Designing a minibinder against a glyoxalase-like domain

The site to be covered mixes greasy and charged chemistry. On this glyoxalase-like domain-containing protein from Propionibacteriales, the strands present mostly nonpolar side chains, while the surrounding loops are rich in acids, aromatics and prolines. A binder has to fit the nonpolar surface without leaving nearby carboxylates and backbone carbonyls stripped of water and short of partners. All structures and outcomes here are computed, so each change in binding is a prediction rather than a measurement.

The target: MVKIAAVCLHGEDWRRGARFWAEALGYAPHPEAEDVLVPPDGDGPFLAVYGDATHLDLSTSGPEEQQAEIARLESIGAERVPDWPYPKGADFVVMRDPVGNLFCVLDHD

The starting 70-residue binder: SMTPADRLIELAEKYGAKYEVVFDKKLDVNVLYIEANLPDGIRRYRVPKDKGHPIPVRQYLRIYKDIRNQ

Backbone model:
């Protein structure tokens, strides 16, 4: 079963957003990227406060579970987004829920 | 408004990573290509640059880290 690995929030003022959410959740900035917040014990999803579109990243245990979960999600109303500009060897698939929200299904945790 | 790709471009310019923005006519989208030259080899990345195109957070972090660690 997929799990939420990350949430990306829309925001124009990402520094202000990062300060708010770090305080609200007890999260800290990721050491490599200050616009990504991480849980203090590594237990929980990452929260990105950059970007122009809100989306979810959903993790799986590997490529086999990824493919099974994509099929299951399609059976309950999700659709793959056609013509996505994937990198070579991409480890994710971009999908849309039944009401149009974008999300990514990862092939790893 | 700034996209995640725009932040990666700022980093590439700051740390000297090569990058190129190319319009992909088949997909009708601008695509950002980034190349990071690390001690153990060259890493190449391809991400959408246009609005409404999410970049998975862990992909964003991998690219960010490799640009900084050239």
């Amino acid at each position: 079963m997929v799990k939420i690995a990350a949430v990306c929030l829309h925001g124009e003022d990402w520094r202000r957003g990062a300060r708010f959410w770090a305080e609200a959740l007890g999260y800290a900035p990721h050491p490599e990227a200050e616009d990504v917040l991480v849980p203090p014990d590594g237990d929980g999803p990452f929260l990105a406060v950059y970007g122009d579109a809100t989306h979810l990243d959903l993790s799986t245990s590997g490529p086999e579970e990824q493919q099974a979960e994509i099929a299951r999600l399609e059976s309950i109303g999700a659709e793959r987004v056609p013509d996505w500009p994937y990198p070579k060897g991409a480890d994710f698939v971009v999908m849309r829920d039944p009401v149009g929200n974008l999300f990514c299904v990862l092939d790893h945790d | 408004s700034m996209t995640p790709a725009d932040r990666l471009i700022e980093l590439a310019e700051k740390y000297g990573a090569k990058y190129e923005v190319v319009f992909d006519k088949k997909l009708d989208v601008n695509v950002l290509y980034i190349e990071a030259n690390l001690p153990d080899g060259i890493r190449r990345y391809r991400v959408p640059k246009d609005k409404g195109h999410p970049i998975p957070v862990r992909q964003y972090l991998r690219i960010y880290k490799d640009i900084r660690n050239q």

At the start, the binder's loop from K51 to P56 and its second helix run across the site, its first helix reaches target W14, D35 and Y50, and its sheet meets the target loop around P85. Each candidate is made from, and compared with, the incumbent, meaning the best design so far. Edits always refer to binder residues.

1. Y60->P/Y64->H is predicted to bind far worse. In the incumbent's second helix, Y60 hydrogen bonds to target D35 and lies against V36 and Y50, while Y64 covers target E32 and A33. The candidate cannot be placed reliably on the target, so its contacts are unknown. Proline lacks a backbone NH and may well disrupt the helix, but the damage cannot be divided between the two edits.

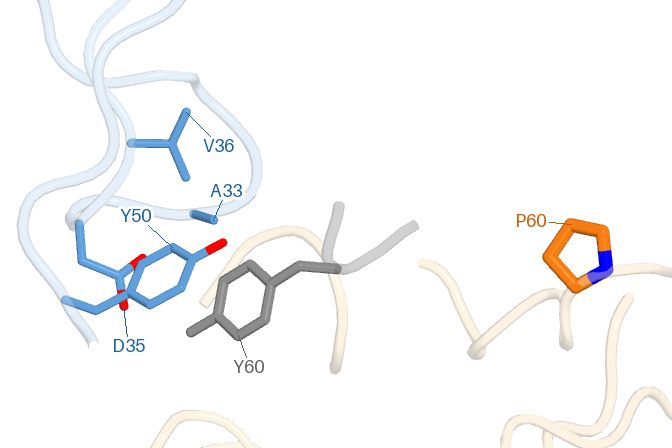
Y60->P, with the candidate laid onto the earlier design's pose, near target A33, D35, V36 and Y50; in close-ups the old side chain is gray, the new one orange and the target's residues blue. The close-ups each come from a single predicted structure, whose polar contacts are dashed; some don't hold up in repeat predictions, and the text doesn't count them.

2. V31->Y leaves predicted binding about where it was. The valine, on the binder's second strand, only grazes target P85, and tyrosine makes proper contact with it. However, binder R46 loses its hold on that proline, and binder L27 leaves target D83. The larger ring seems to trade one set of contacts for another.

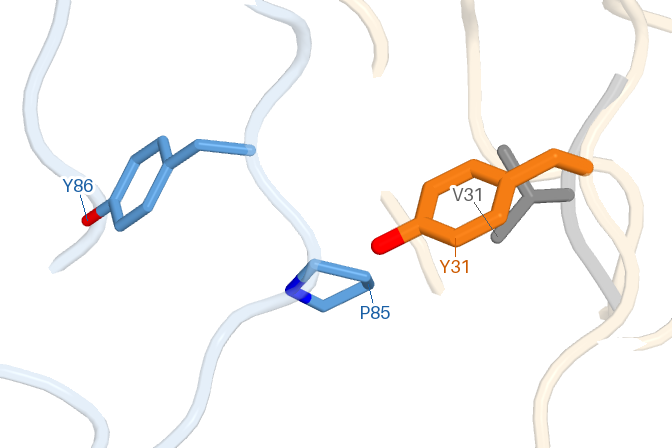
V31->Y beside target P85 and Y86.

3. R46->K/V57->L comes out roughly level in the prediction. On the third strand, lysine keeps arginine's hydrogen bond to the backbone of target Y86 but drops the one to P85. In the second helix, leucine occupies valine's nonpolar pocket of target A6, V36, F46 and A48 and also reaches Y50. Both edits preserve the side chain's general character, which may be why the pair is tolerated.

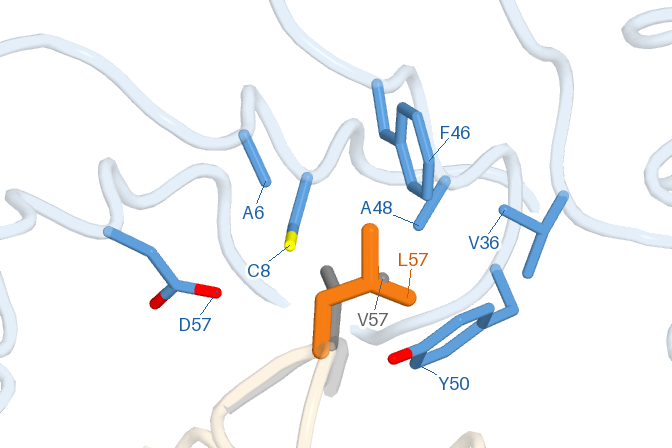
V57->L among target A6, V36, F46, A48, Y50 and D57.

4. R68->M makes no real difference to predicted binding. Near the end of the second helix, arginine forms a salt bridge with target E32 and hydrogen bonds to the backbone of P31 and E32. Methionine merely rests against E32. These polar bonds are probably exposed enough that water competes for them, limiting their net value.

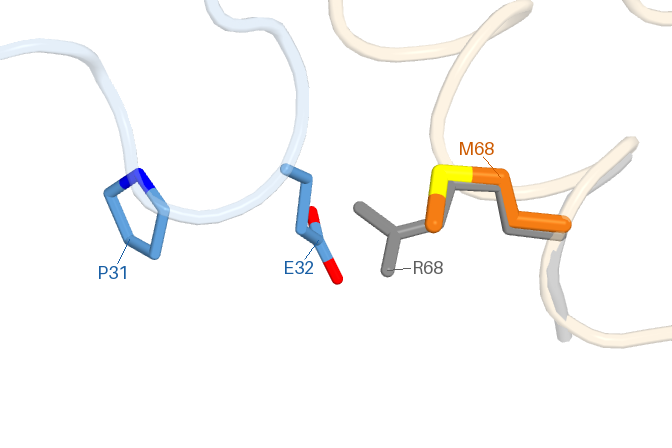
R68->M next to target P31 and E32.

5. With L27->H, the prediction hardly moves. This binder loop residue sits against target D83 and P85 as either leucine or histidine. Since a more polar ring serves about as well, the spot does not appear to demand a greasy side chain.

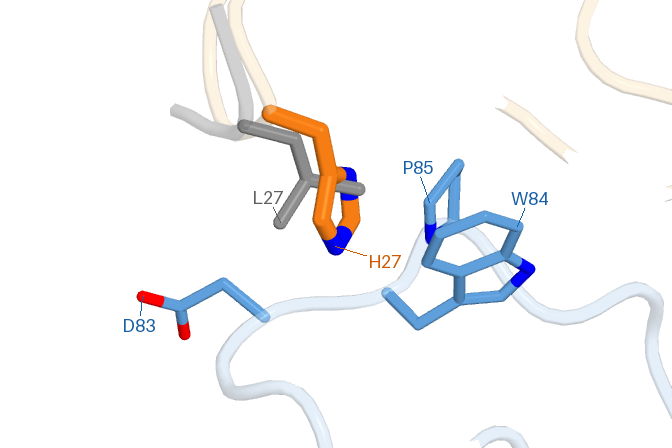
L27->H beside target D83, W84 and P85.

6. L27->H/R68->H is predicted to bind about as well as the incumbent. This time H27 also hydrogen bonds to the backbone of target D83 and touches W84. H68 gives up arginine's polar bonds and only brushes target E32. A gain could be offsetting a loss, but candidates 4 and 5 suggest that both positions simply have some latitude.

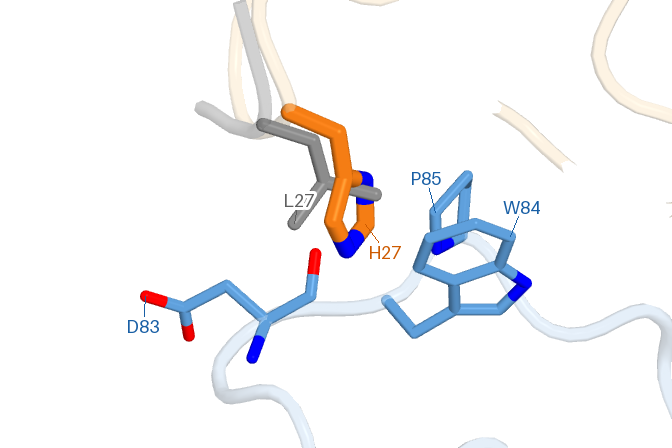
L27->H, from the paired edit, with target D83, W84 and P85.

7. R58->E/K65->R neither improves nor impairs predicted binding appreciably. Both positions are in the second helix. Glutamate exchanges arginine's hydrogen bond to the backbone of target D109 for one to H108, and R65 leans on target E32 as the lysine does. Even a charge reversal at 58 is accommodated in this pairing, perhaps because it finds a new partner.

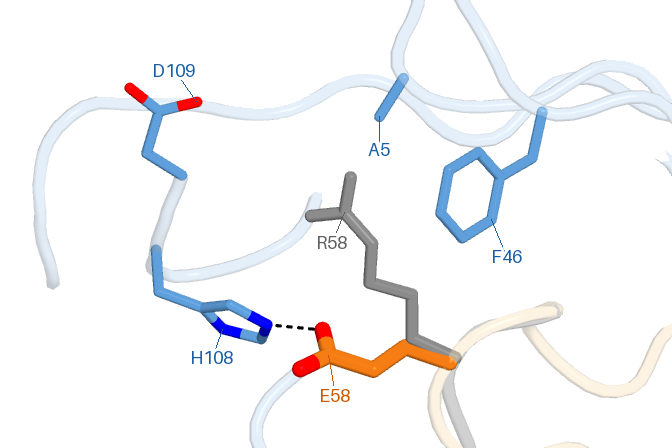
R58->E near target F46, H108 and D109.

8. P54->I/R62->E ends in a predicted tie. In the binder's loop, isoleucine keeps proline's contacts with target H55, W84 and L102 and adds F103. In the second helix, glutamate forfeits the salt bridge to target D91 and finds no lasting partner. The extra nonpolar contact may compensate for the lost ion pair, or neither may matter much.

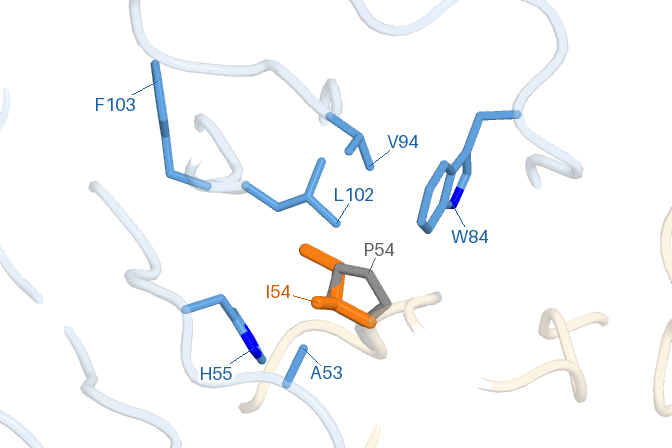
P54->I among target H55, W84, L102 and F103.

9. R58->I has little effect on predicted binding. The hydrogen bond to the backbone of target D109 goes, and isoleucine settles against target F46 and H108. Binder I55 also gains a backbone hydrogen bond to target H55. A polar link is thus swapped for nonpolar contact with no evident profit.

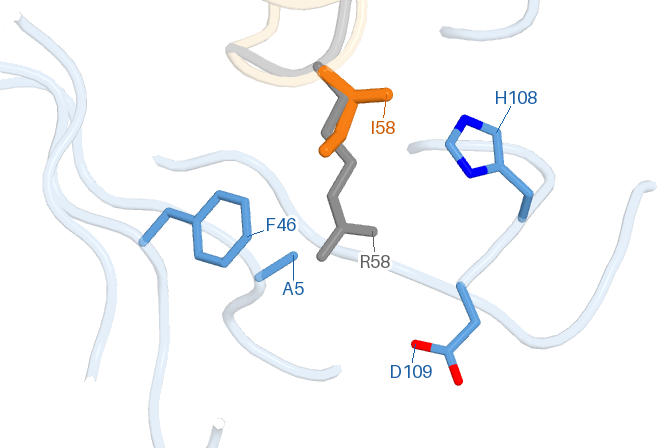
R58->I near target F46, H108 and D109.

10. M2->R is predicted to improve binding and becomes the incumbent. The contacts do not explain this: near the binder's N terminus, methionine only skims target E12, G51 and D52, and arginine only skims E12 and D52. Longer-range attraction between the new positive charge and these acids is plausible, though no salt bridge appears.

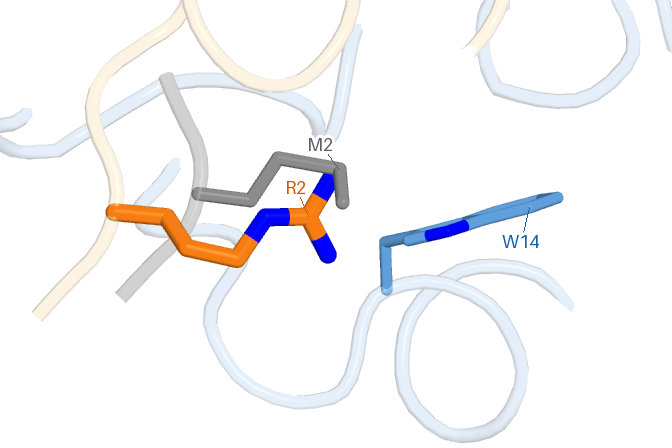
M2->R, with target W14 drawn.

11. L61->F comes out far behind in the prediction. From the second helix, leucine fits against target H30, V36 and F46. Phenylalanine keeps H30 and picks up A33 but loses both V36 and F46. The rigid ring is probably too bulky for leucine's niche and points elsewhere, so a larger hydrophobe ends up fitting the nonpolar surface less well.

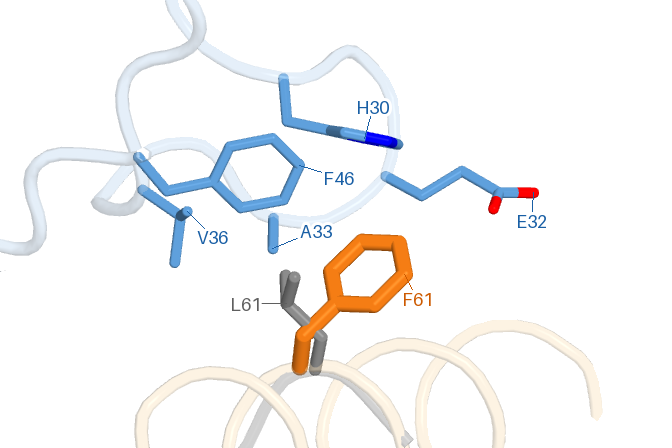
L61->F among target H30, E32, A33, V36 and F46.

12. For Y60->M, predicted binding is essentially unchanged. Methionine stays against target Y50 but loses tyrosine's contact with V36 and its hydrogen bond to D35. Binder Y64, one helical turn along, takes over the bond to D35, which may cushion the loss. Tyrosine is therefore replaceable at 60, so its removal alone seems unlikely to explain candidate 1.

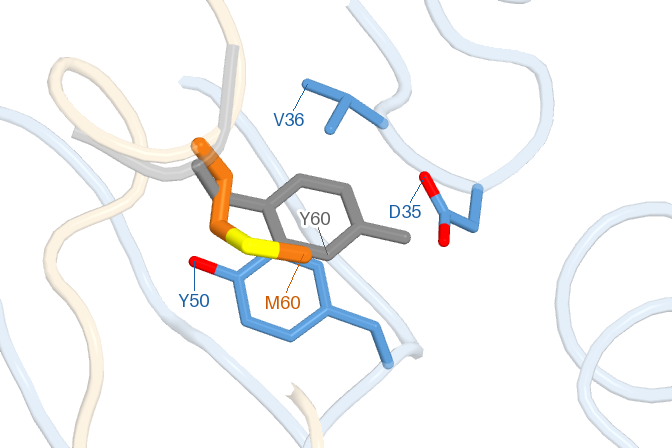
Y60->M beside target D35, V36 and Y50.

13. P48->A/V57->Q is predicted to impair binding severely. Alanine on the third strand keeps target P85 but loses W84. Glutamine loses target A48 and Y50 along with the backbone hydrogen bond to Y50, and binder L61 comes away from target V36 and F46. Putting a polar amide in a nonpolar pocket is the likelier culprit, although the two edits are not tested separately.

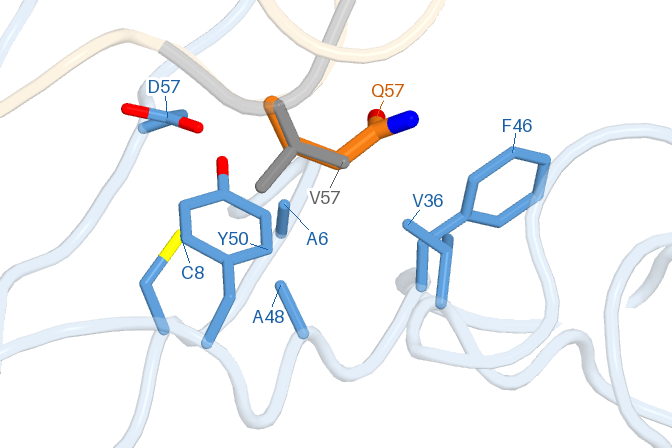
V57->Q among target A6, V36, F46, A48, Y50 and D57.

14. R58->L is predicted to bind worse. Arginine in this incumbent touches target H108 and hydrogen bonds to the backbone of D109, whereas leucine touches F46 and H108 without that bond. Isoleucine makes the same contacts at no cost in candidate 9, so the contacts do not account for the drop. Side-chain shape or the different incumbent could be involved.

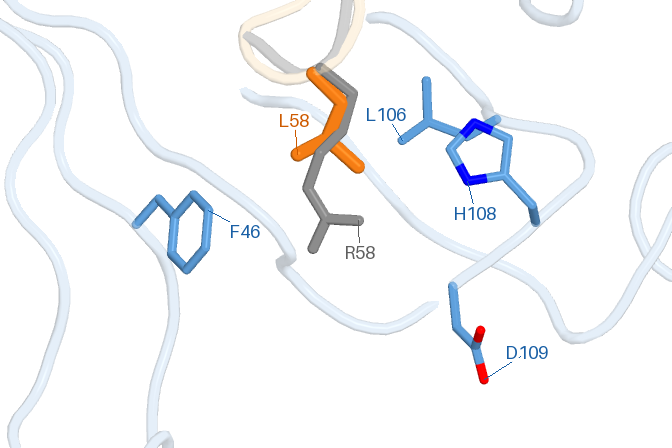
R58->L near target F46, L106, H108 and D109.

15. R68->I falls behind in the prediction. Isoleucine lies against target E32 without arginine's salt bridge or its bonds to the target backbone. Methionine and histidine also give those up and are tolerated, so that loss is an incomplete explanation. Beta branching may suit this helix position poorly, and distant contacts shift too, with binder R7 leaving target W14 and binder P48 leaving W84.

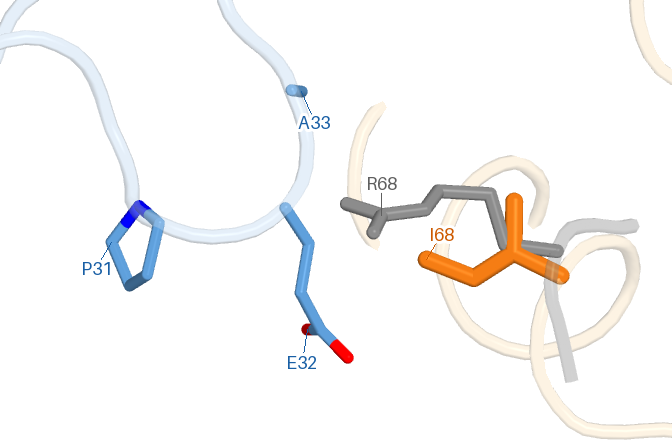
R68->I next to target P31, E32 and A33.

16. V57->I is predicted to bind much worse, despite adding just one carbon. Isoleucine touches the same target residues as valine, A6, V36, F46, A48 and Y50, and keeps the backbone hydrogen bond to D57. It loses the backbone bond to Y50, and binder P48 slips off target W84. Size alone is not the answer, since leucine is tolerated in candidate 3. More likely, lengthening a beta-branched side chain puts the extra carbon where it nudges the backbone out of place.

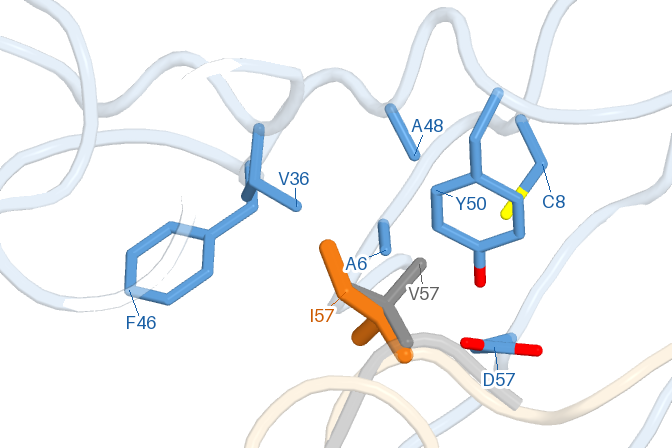
V57->I among target A6, V36, F46, A48, Y50 and D57.

17. D28->G/H53->Y comes out ahead in the prediction and takes over as the incumbent, with R2 retained. Position 28, on the second strand, has no persistent contact with the target before or after. In the loop, histidine touches only target W84, while tyrosine spans W84 and P85, although binder P48 loses W84. Aromatic rings sit well against proline, making Y53 an attractive explanation. Glycine could also help by removing a negative charge or relaxing the backbone, so the credit belongs to the pair.

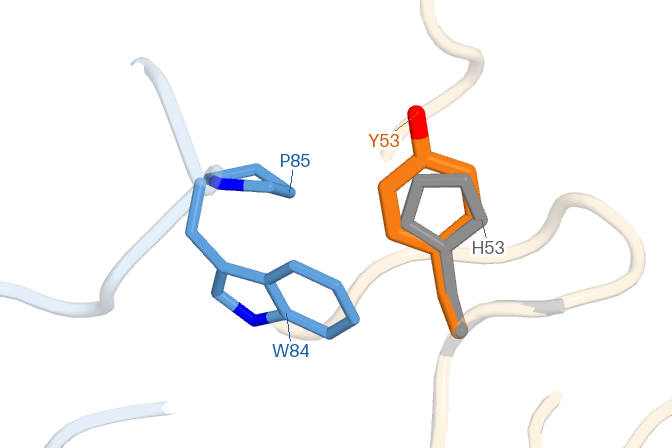
H53->Y against target W84 and P85.

18. The prediction for P56->L/R68->A is a large loss of binding. Proline, just ahead of the second helix, rests on target F92 and C104. Leucine keeps both and adds D57 and L106, while alanine gives up R68's hydrogen bond to the backbone of target P31. The leucine may crowd target D57 or loosen a loop that proline holds in shape. Position 68 can also matter, as candidate 15 shows, so neither edit can be blamed alone.

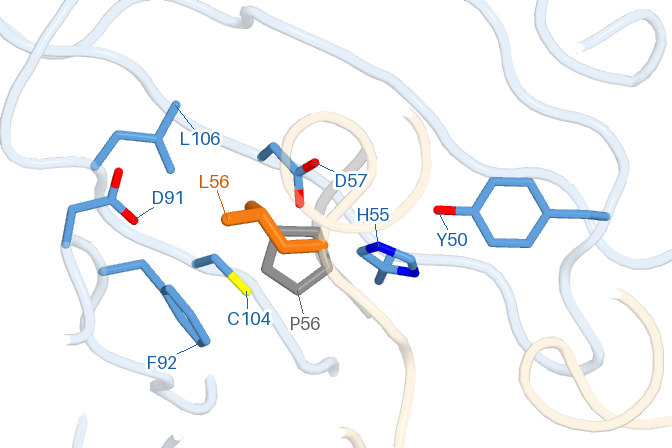
P56->L among target D57, F92, C104 and L106.

19. L27->F is predicted to bind much like the incumbent, which stays in place. Phenylalanine retains leucine's contacts with target D83 and P85 and adds W84. As with histidine, reaching more of the target loop from here brings no clear benefit.

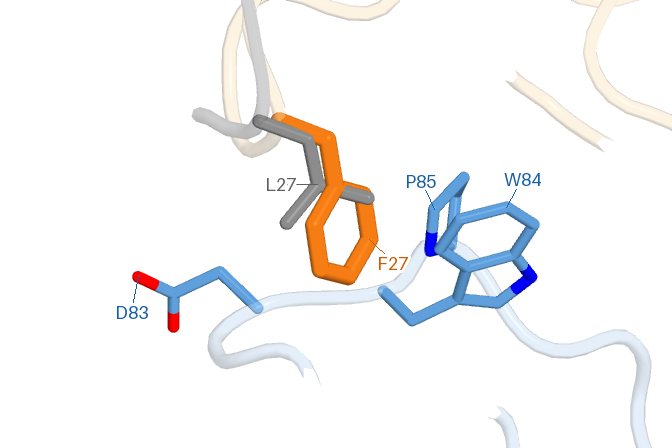
L27->F beside target D83, W84 and P85.

The overall best is candidate 17, which carries M2->R/D28->G/H53->Y. It is predicted to bind far better than the starting design, and its interface is modelled with confidence.

Its sequence: SRTPADRLIELAEKYGAKYEVVFDKKLGVNVLYIEANLPDGIRRYRVPKDKGYPIPVRQYLRIYKDIRNQ

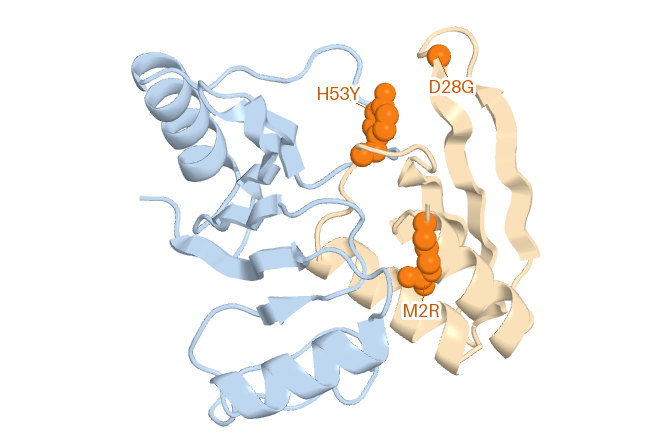
The whole final complex, with the target pale blue, the binder pale orange and the side chains that differ from the start as orange spheres.

What the predictions favor on this target is a precise nonpolar fit at the center. Binder position 57 carries the clearest requirement: valine, with leucine tolerated alongside R46->K, in the pocket around target A6, V36, A48 and Y50, and its backbone free to bond to target Y50 and D57. Position 61 favors leucine against target H30, V36 and F46. Isoleucine at 57 and phenylalanine at 61 are the edits to avoid most firmly. Glutamine at 57, proline at 60 and leucine in place of P56 also look risky, though each is seen only in a pair.

Around that center, the predictions favor tyrosine at binder position 53 over target W84 and P85, together with glycine at 28, and arginine at 2 near the target's acids. Position 60 accepts tyrosine or methionine, with a binder tyrosine bonding to target D35 either way. Positions 27 and 31 accept larger rings without reward. Positions 58 and 68 tolerate several substitutions, but none beats arginine, and leucine at 58 and isoleucine at 68 are disfavored. Throughout, touching more of the target is a poor guide to predicted binding unless the central side chains and backbone stay seated.